Nanobody substitutions against a RelE/ParE family toxin

Target, a bacterial RelE/ParE family toxin from a type II toxin-antitoxin system: MDYRIVWSQAALDDMDEIAEYIHKDSPFYASVVVEKILLSTSNLPKHPLLGRRVPEAGSEAFREVFIYDYRLIYEVLEDDQTLLVLAVLHGRRDMANLLSGGPE

Starting binder, a 124-residue nanobody (VHH): QVQLVESGGGLVQPGGSLRLSCAASGFTVRTYNMAWFRQAPGKEREGVSWLRKFTGIATYVDSVKDRFTISRHNANNTVYLQMNMLKPEDTAIYYCAATSNSGNARYIGGMKYWGQGTQVTVSS

In silico complex, binder last:
Amino acid sequence: MDYRIVWSQAALDDMDEIAEYIHKDSPFYASVVVEKILLSTSNLPKHPLLGRRVPEAGSEAFREVFIYDYRLIYEVLEDDQTLLVLAVLHGRRDMANLLSGGPE
Amino acid sequence: QVQLVESGGGLVQPGGSLRLSCAASGFTVRTYNMAWFRQAPGKEREGVSWLRKFTGIATYVDSVKDRFTISRHNANNTVYLQMNMLKPEDTAIYYCAATSNSGNARYIGGMKYWGQGTQVTVSS
Repeated sequence: MDYRIVWSQAALDDMDEIAEYIHKDSPFYASVVVEKILLSTSNLPKHPLLGRRVPEAGSEAFREVFIYDYRLIYEVLEDDQTLLVLAVLHGRRDMANLLSGGPE
Repeated sequence: QVQLVESGGGLVQPGGSLRLSCAASGFTVRTYNMAWFRQAPGKEREGVSWLRKFTGIATYVDSVKDRFTISRHNANNTVYLQMNMLKPEDTAIYYCAATSNSGNARYIGGMKYWGQGTQVTVSS
């Protein structure tokens, strides 16, 4: 029983930005991070509910996994046997959460 | 100076295969969003397949899904389009395109560099 992974355009753009940002400092480390994210994502079809519920959502269909400091958010589309990757966010939201100041 | 040069087009029978090559110079294909577009006679140029910068995630228009495979070979700075189970409706000039921008990387207007095109003809 295998779901298939589908990447939204927003998630593809997120991955571009993450990889490009890291590549400026270390092309090698950019590859390591990208490969880890892709590997972790490729394991989700075997265990669609492996990710935790997203606290901000009112539905169990929205799940998240953490890879390094990145939060990958996906939706389980059971009727279509599809895991839709919605976003890949940096876990620290310094610009969006100035009051927190701490690690997330 | 940036240049994209397509090759590998030709005449092929229905059900046949072709592999298109896009040799890039002036930039590194790993750092650009790469795409194949095609234009049939009398029609507008349309996207066929996309390969995301760095990650290498590939996407396809539904009509070619499971028949075409986009890939890149970083060592020779070349992008490929493997086309299998070719149909007469695949007849077109195929163009390689590139942009470093992410937000418009799917659309014809978002492409910064274009090749000259290679003709693919699928006919008995």

The site was a mostly helical surface of the target, with acidic Asp13, Asp16 and Glu20 beside nonpolar Leu12, Met15, Ala19, Val34 and Leu38, and with Trp7 supplied by a strand. The starting binder met it mainly through CDR2. Numbering is sequential along each chain and follows no antibody scheme.

All structures and effects on binding were computed, so they are plausible estimates and not measurements. Each design was made from, and compared with, the best so far, called the incumbent.

1. Leucine in place of Arg30, in the binder's CDR1, made for a far worse predicted binder. The arginine had only grazed the target's Pro27 and Ser31, yet with leucine the complex could not be modelled reliably. Such slight contacts did not explain the loss, though the position may have preferred a polar side chain.

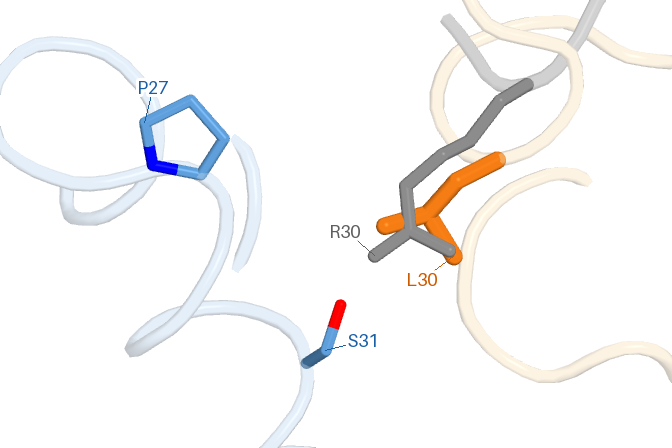
Leucine (orange) in place of binder Arg30 (gray), with target Pro27 and Ser31 (blue). Dashes in these pictures mark polar contacts in a single prediction; only those that persist from model to model count as bonds in the text.

2. Lysine in place of Arg52, in CDR2, was predicted to destabilize binding. The arginine had rested against the target's Leu12 and formed salt bridges to Asp13 and Asp16, while the lysine variant found no dependable placement. Lysine kept the charge but lacked the broad guanidinium group, which was probably better at spanning both carboxylates.

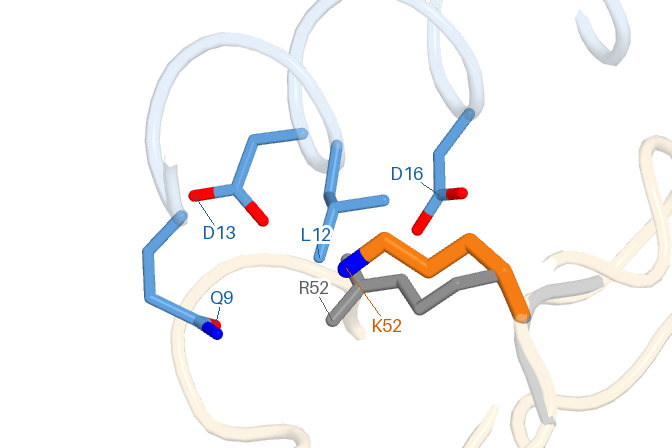
Lysine in place of binder Arg52, laid onto the earlier design's pose, with target Gln9, Leu12, Asp13 and Asp16.

3. Serine in place of Arg106, in CDR3, helped predicted binding. Where the arginine had merely brushed the target's Gln9, serine formed a hydrogen bond to it. A short hydroxyl side chain apparently suited this neutral amide better than a long, charged one. This design became the incumbent.

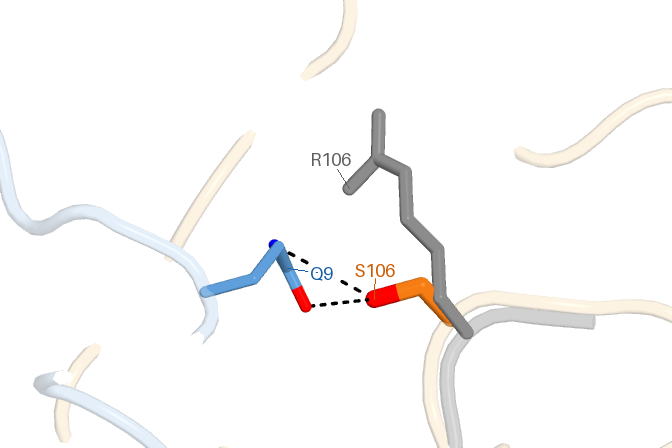
Serine in place of binder Arg106, with target Gln9.

4. Isoleucine in place of Lys53, in CDR2, was expected to lower affinity sharply. The lysine had lain against the target's Asp16 and paired with Glu20, and without it no trustworthy complex emerged. A branched hydrocarbon could not replace that salt bridge and was presumably a poor neighbor for the acidic groups.

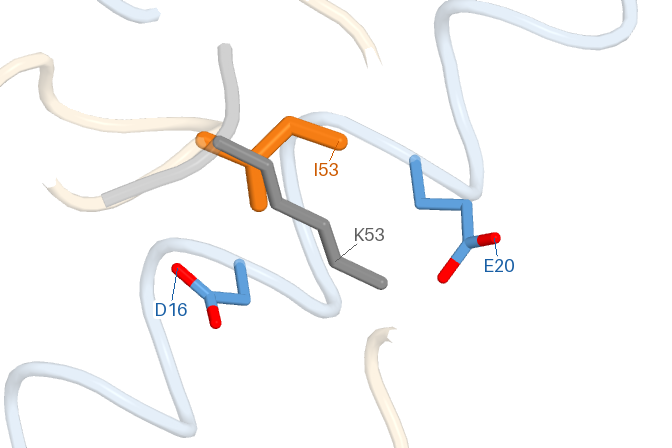
Isoleucine in place of binder Lys53, laid onto the earlier design's pose, with target Asp16 and Glu20.

5. With valine in place of Gly103, in CDR3, the modelled binder bound far less favorably than the incumbent. Glycine had made only glancing contact with the target's Asp13, and the variant's placement was uncertain. The contacts gave little explanation, but valine may have crowded the interface or disfavored a loop shape open to glycine.

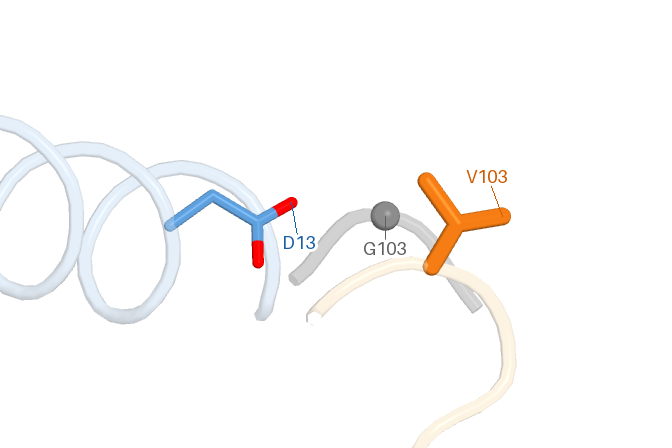
Valine in place of binder Gly103, with target Asp13.

6. With tryptophan in place of Phe54, in CDR2, the binder was predicted to outbind the incumbent by a wide margin. Phenylalanine had covered the target's Ala19, Glu20 and His23. Tryptophan kept those contacts, reached Asp16, Ala30 and Val34, and hydrogen-bonded to Glu20. The larger indole, with its NH donor, seemed well matched to this partly nonpolar, partly acidic surface. Nearby, binder Thr55 shifted from target Val34 to Leu38. Binder Arg30 gave up the hydrogen bonds it had by then made to target His23 and Ser31, instead leaning on Ser31 and forming a salt bridge with Glu35. Trp54 was carried forward with Ser106.

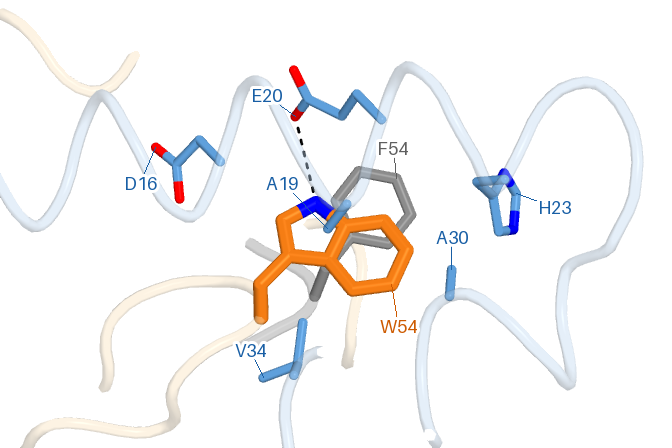
Tryptophan in place of binder Phe54, with target Asp16, Ala19, Glu20, His23, Ala30 and Val34.

7. Glutamine in place of Arg30, in CDR1, made for a better predicted binder. The salt bridge to the target's Glu35 disappeared, but simple contact with Ser31 became a hydrogen bond, and binder Arg52 gained a hydrogen bond to the backbone of target Leu12. Taken with the leucine result, this suggested that position 30 benefited from polarity and did not need a charge. Gln30 joined Trp54 and Ser106 in the incumbent.

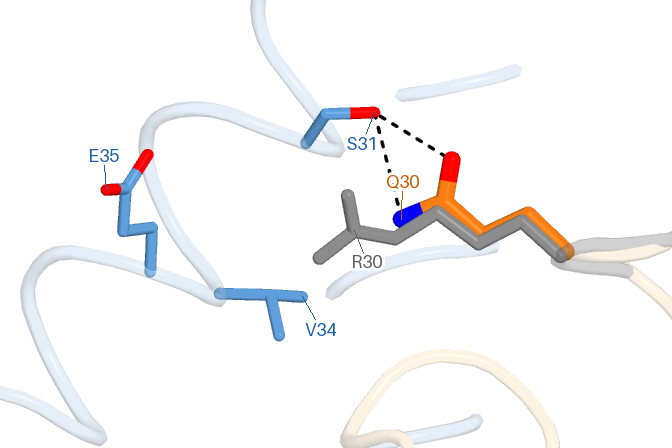
Glutamine in place of binder Arg30, with target Ser31, Val34 and Glu35.

8. The substitution was asparagine in place of Arg52, in CDR2, and the computed verdict was strongly destabilizing. In the incumbent, the arginine lay against the target's Leu12, hydrogen-bonded to its backbone and to Gln9, and bridged Asp13 and Asp16. The variant had no convincing binding mode. Short, neutral asparagine probably lacked both the reach and the charge for this network.

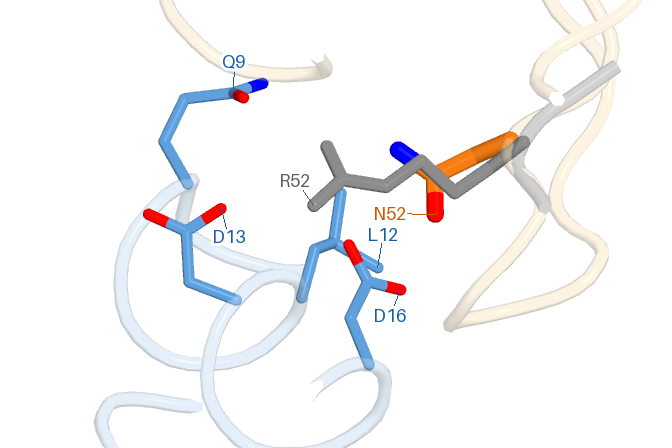
Asparagine in place of binder Arg52, laid onto the earlier design's pose, with target Gln9, Leu12, Asp13 and Asp16.

9. Lysine in place of the binder's Arg52, now tried on the current incumbent, greatly hindered predicted binding. Lysine retained contact with the target's Leu12 and the salt bridge to Asp16, but lost the bridge to Asp13 and the hydrogen bonds to Gln9 and the Leu12 backbone. Positive charge alone appeared insufficient, since an ammonium group could not serve as many partners as a guanidinium.

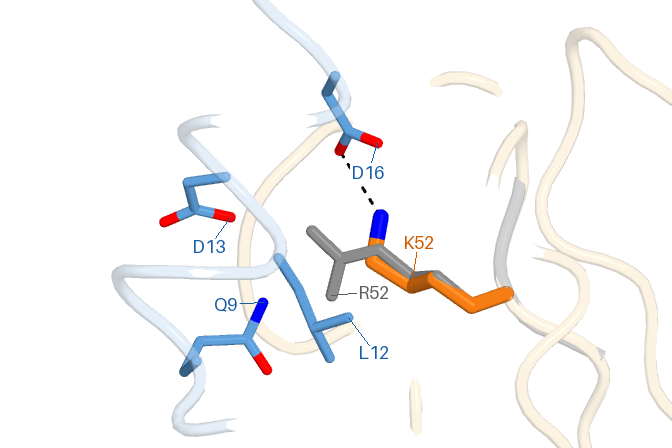
Lysine in place of binder Arg52, with target Gln9, Leu12, Asp13 and Asp16.

10. In silico, glutamine in place of the binder's Arg52 lowered affinity greatly. Glutamine still touched the target's Leu12 and hydrogen-bonded to Asp16, but arginine's salt bridges and its bonds to Gln9 and the Leu12 backbone were gone. Hydrogen bonds from binder Trp54 to target Glu20 and from binder Ser102 to target Asp16 also vanished, suggesting that the arginine helped seat other parts of the interface.

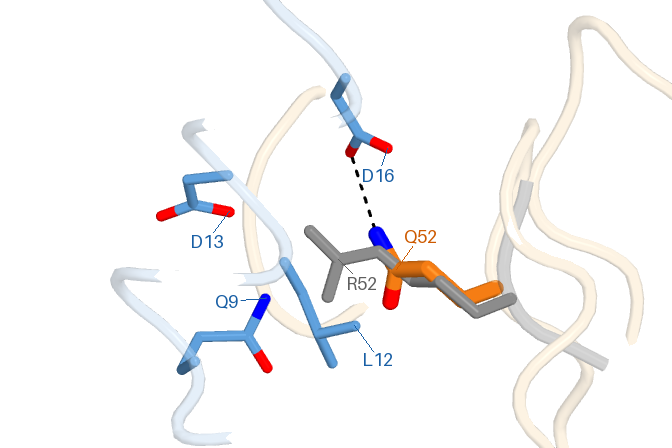
Glutamine in place of binder Arg52, with target Gln9, Leu12, Asp13 and Asp16.

11. With tryptophan in place of Thr55, in CDR2, the modelled variant bound much less favorably than the incumbent. Threonine had nestled against the target's Met15 and Leu38, whereas the variant could not be positioned with any certainty. Although those neighbors were nonpolar, there was probably too little room for an indole.

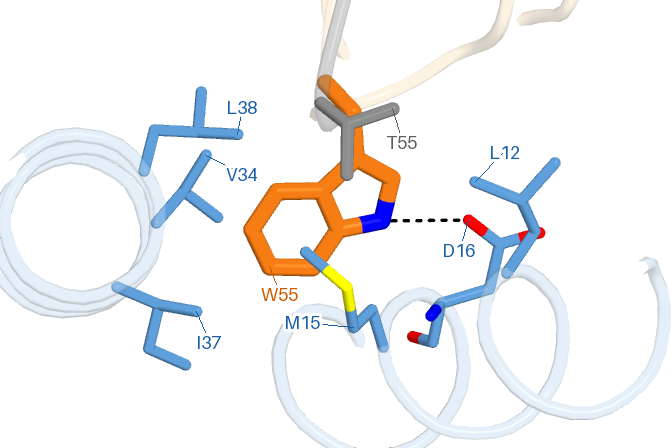
Tryptophan in place of binder Thr55, with target Leu12, Met15, Asp16, Val34, Ile37 and Leu38.

12. With tyrosine in place of Thr55, the binder was predicted to fall far short of the incumbent. Threonine's fit against the target's Met15 and Leu38 again gave way to an uncertain complex. Tyrosine also carried a hydroxyl, but on a bulky ring, so size was the likely problem for both aromatic substitutions.

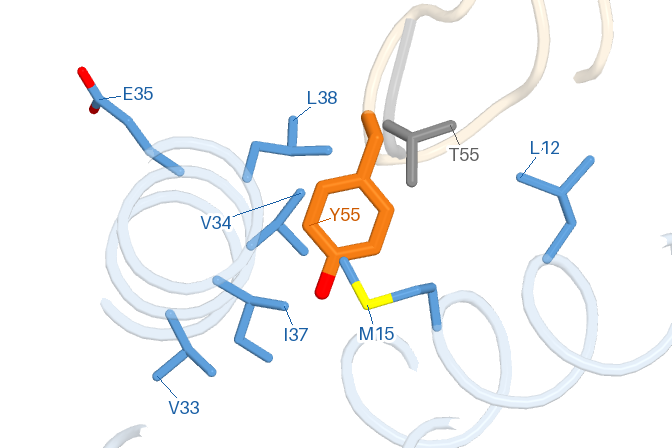
Tyrosine in place of binder Thr55, laid onto the earlier design's pose, with target residues including Leu12, Met15, Val34 and Leu38.

13. Phenylalanine in place of Trp54, a return to the starting CDR2 residue, made for a far worse predicted binder. The ring still met the target's Ala19, Glu20 and His23 but lost Asp16, Ala30, Val34 and the hydrogen bond to Glu20. Binder Arg52 also lost its bond to the target's Leu12 backbone, and binder Thr55 left target Leu38. The reversal supported tryptophan's value with Gln30 present as well.

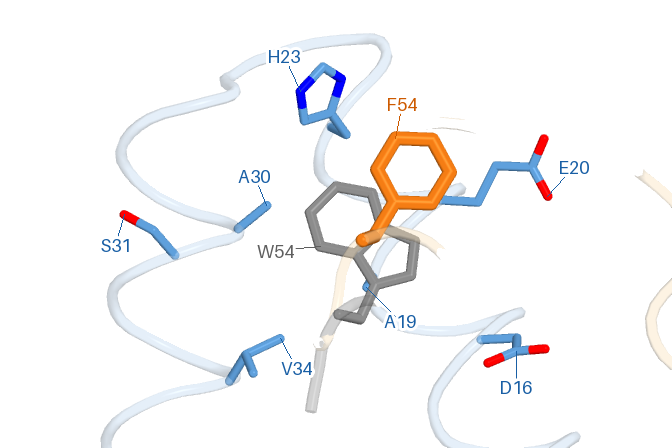
Phenylalanine in place of binder Trp54, with target Asp16, Ala19, Glu20, His23, Ala30, Ser31 and Val34.

14. For methionine in place of the binder's Trp54, the computed verdict was strongly destabilizing. No reliable arrangement replaced the indole's broad contact, which had stretched from the target's Asp16 to Val34. Methionine was hydrophobic but narrow and flexible, so the site seemed to need a wide, rigid face too.

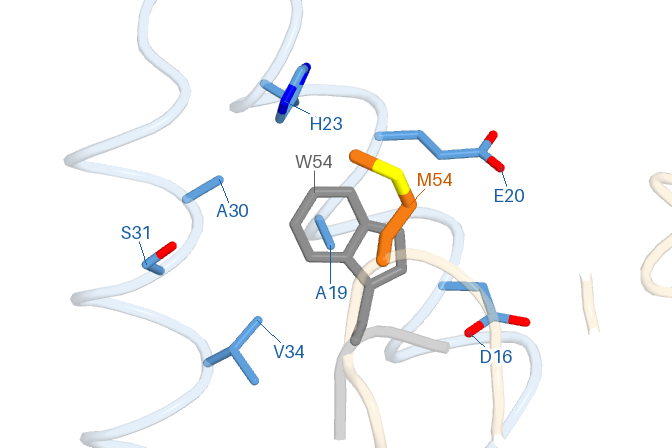
Methionine in place of binder Trp54, with target Asp16, Ala19, Glu20, His23, Ala30, Ser31 and Val34.

15. Tyrosine in place of the binder's Trp54 hindered predicted binding. Like phenylalanine, it covered only the target's Ala19, Glu20 and His23, without the hydrogen bond to Glu20. Binder Thr31 gained contact with target His23, binder Thr55 moved from target Leu38 to Val34, and binder Arg52 lost its bond to the target's Leu12 backbone. The setback was milder than with phenylalanine, but a single ring apparently could not match the indole's reach.

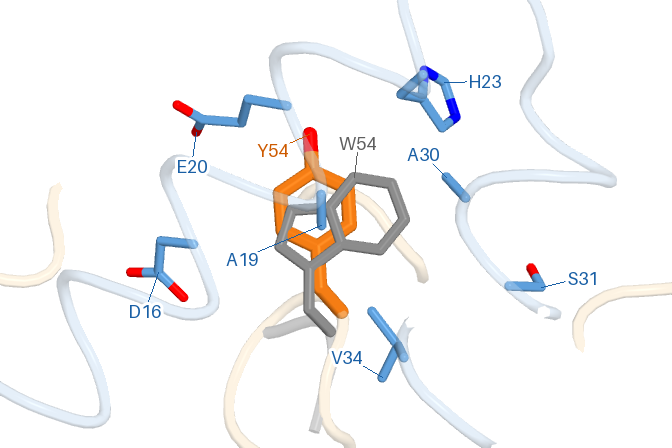
Tyrosine in place of binder Trp54, with target Asp16, Ala19, Glu20, His23, Ala30, Ser31 and Val34.

16. Threonine in place of Ile57, in CDR2, was expected to lower affinity steeply. Isoleucine had pressed against the target's Trp7, while threonine scarcely reached Trp7 or Leu12. Binder Thr55 picked up contact with target Leu12, but binder Arg52 lost its bond to that residue's backbone. The smaller, more polar side chain probably left this hydrophobic patch poorly covered.

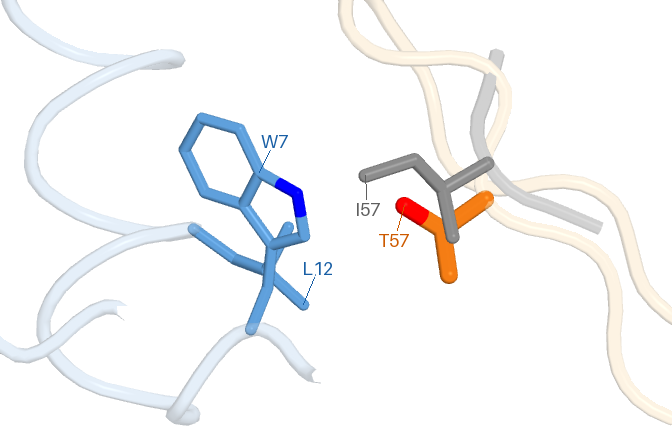
Threonine in place of binder Ile57, with target Trp7 and Leu12.

17. With asparagine in place of Lys53, in CDR2, the modelled binder bound far less favorably than the incumbent. Lysine had lain along the target's Asp16 and formed a salt bridge to Glu20, and the variant had no well-defined placement. Since polar asparagine and nonpolar isoleucine both fared badly, lysine's length and charge were probably what mattered.

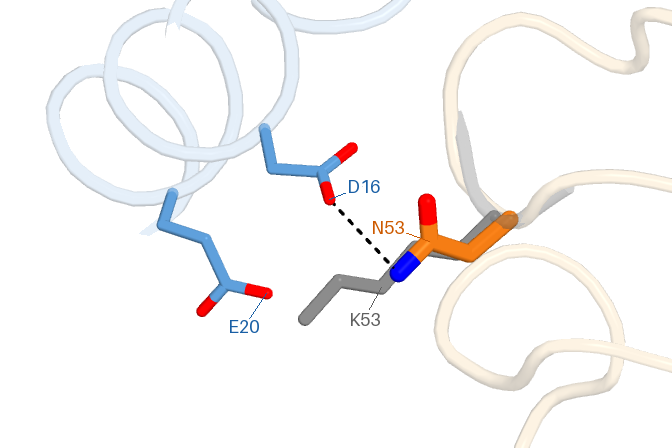
Asparagine in place of binder Lys53, with target Asp16 and Glu20.

18. With asparagine in place of Trp54, the binder was predicted to trail the incumbent badly. No credible complex was obtained. An amide could in principle have donated a hydrogen bond to the target's Glu20, but it was presumably too small and polar to replace the indole over Ala19, His23, Ala30 and Val34.

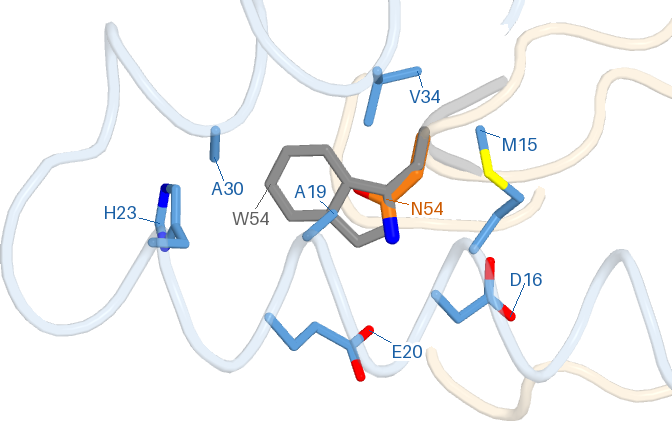
Asparagine in place of binder Trp54, laid onto the earlier design's pose, with target residues including Ala19, Glu20, His23 and Val34.

19. Tyrosine in place of Arg52, in CDR2, made for a far worse predicted binder. Tyrosine kept contact with the target's Leu12 but none of arginine's salt bridges or hydrogen bonds. Binder Asn33 gained a hydrogen bond to target Asp16, and binder Thr55 and Ile57 gained contact with target Leu12. However, binder Gln30 lost its bond to target Ser31, and target Asp16 lost its contact with binder Lys53 and its bond to binder Ser102. The added nonpolar contact apparently could not repay the loss of the charged network.

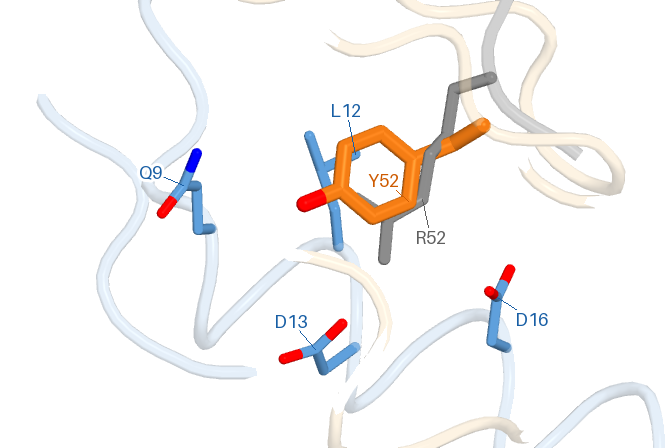
Tyrosine in place of binder Arg52, with target Gln9, Leu12, Asp13 and Asp16.

The best overall was design 7, with glutamine in place of Arg30, tryptophan in place of Phe54 and serine in place of Arg106. It was predicted to bind far better than the starting nanobody, and its interface was modelled with confidence.

Final binder: QVQLVESGGGLVQPGGSLRLSCAASGFTVQTYNMAWFRQAPGKEREGVSWLRKWTGIATYVDSVKDRFTISRHNANNTVYLQMNMLKPEDTAIYYCAATSNSGNASYIGGMKYWGQGTQVTVSS

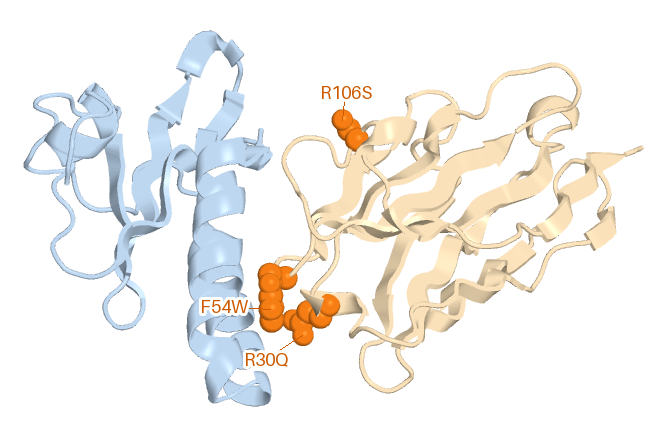
The whole final complex, with the target in pale blue, the binder in pale orange and the side chains that differ from the start as orange spheres.

The predictions favored a binder whose CDR2 carried the interface, matching the target's acidic residues with positive charge and covering the nonpolar surface beside them. They favored arginine at binder position 52 to engage target Gln9, Leu12, Asp13 and Asp16, and lysine at 53 to pair with target Glu20. At 54 they favored tryptophan, for its broad face and its hydrogen bond to target Glu20. A compact threonine suited 55, against target Met15 and Leu38, and a hydrophobic isoleucine suited 57, against target Trp7.

Around that core, the predictions favored neutral, polar residues in the binder: glutamine at 30, bonded to target Ser31, and serine at 106, although its bond to target Gln9 was not among the final contacts. Binder Ser102 hydrogen-bonded to target Asp16 but was never varied. The changes to avoid, by these predictions, were replacing the binder's Arg52, even with lysine, or introducing neutral residues at 53, smaller side chains at 54, large aromatics at 55, a small polar residue at 57, leucine at 30 or valine at 103.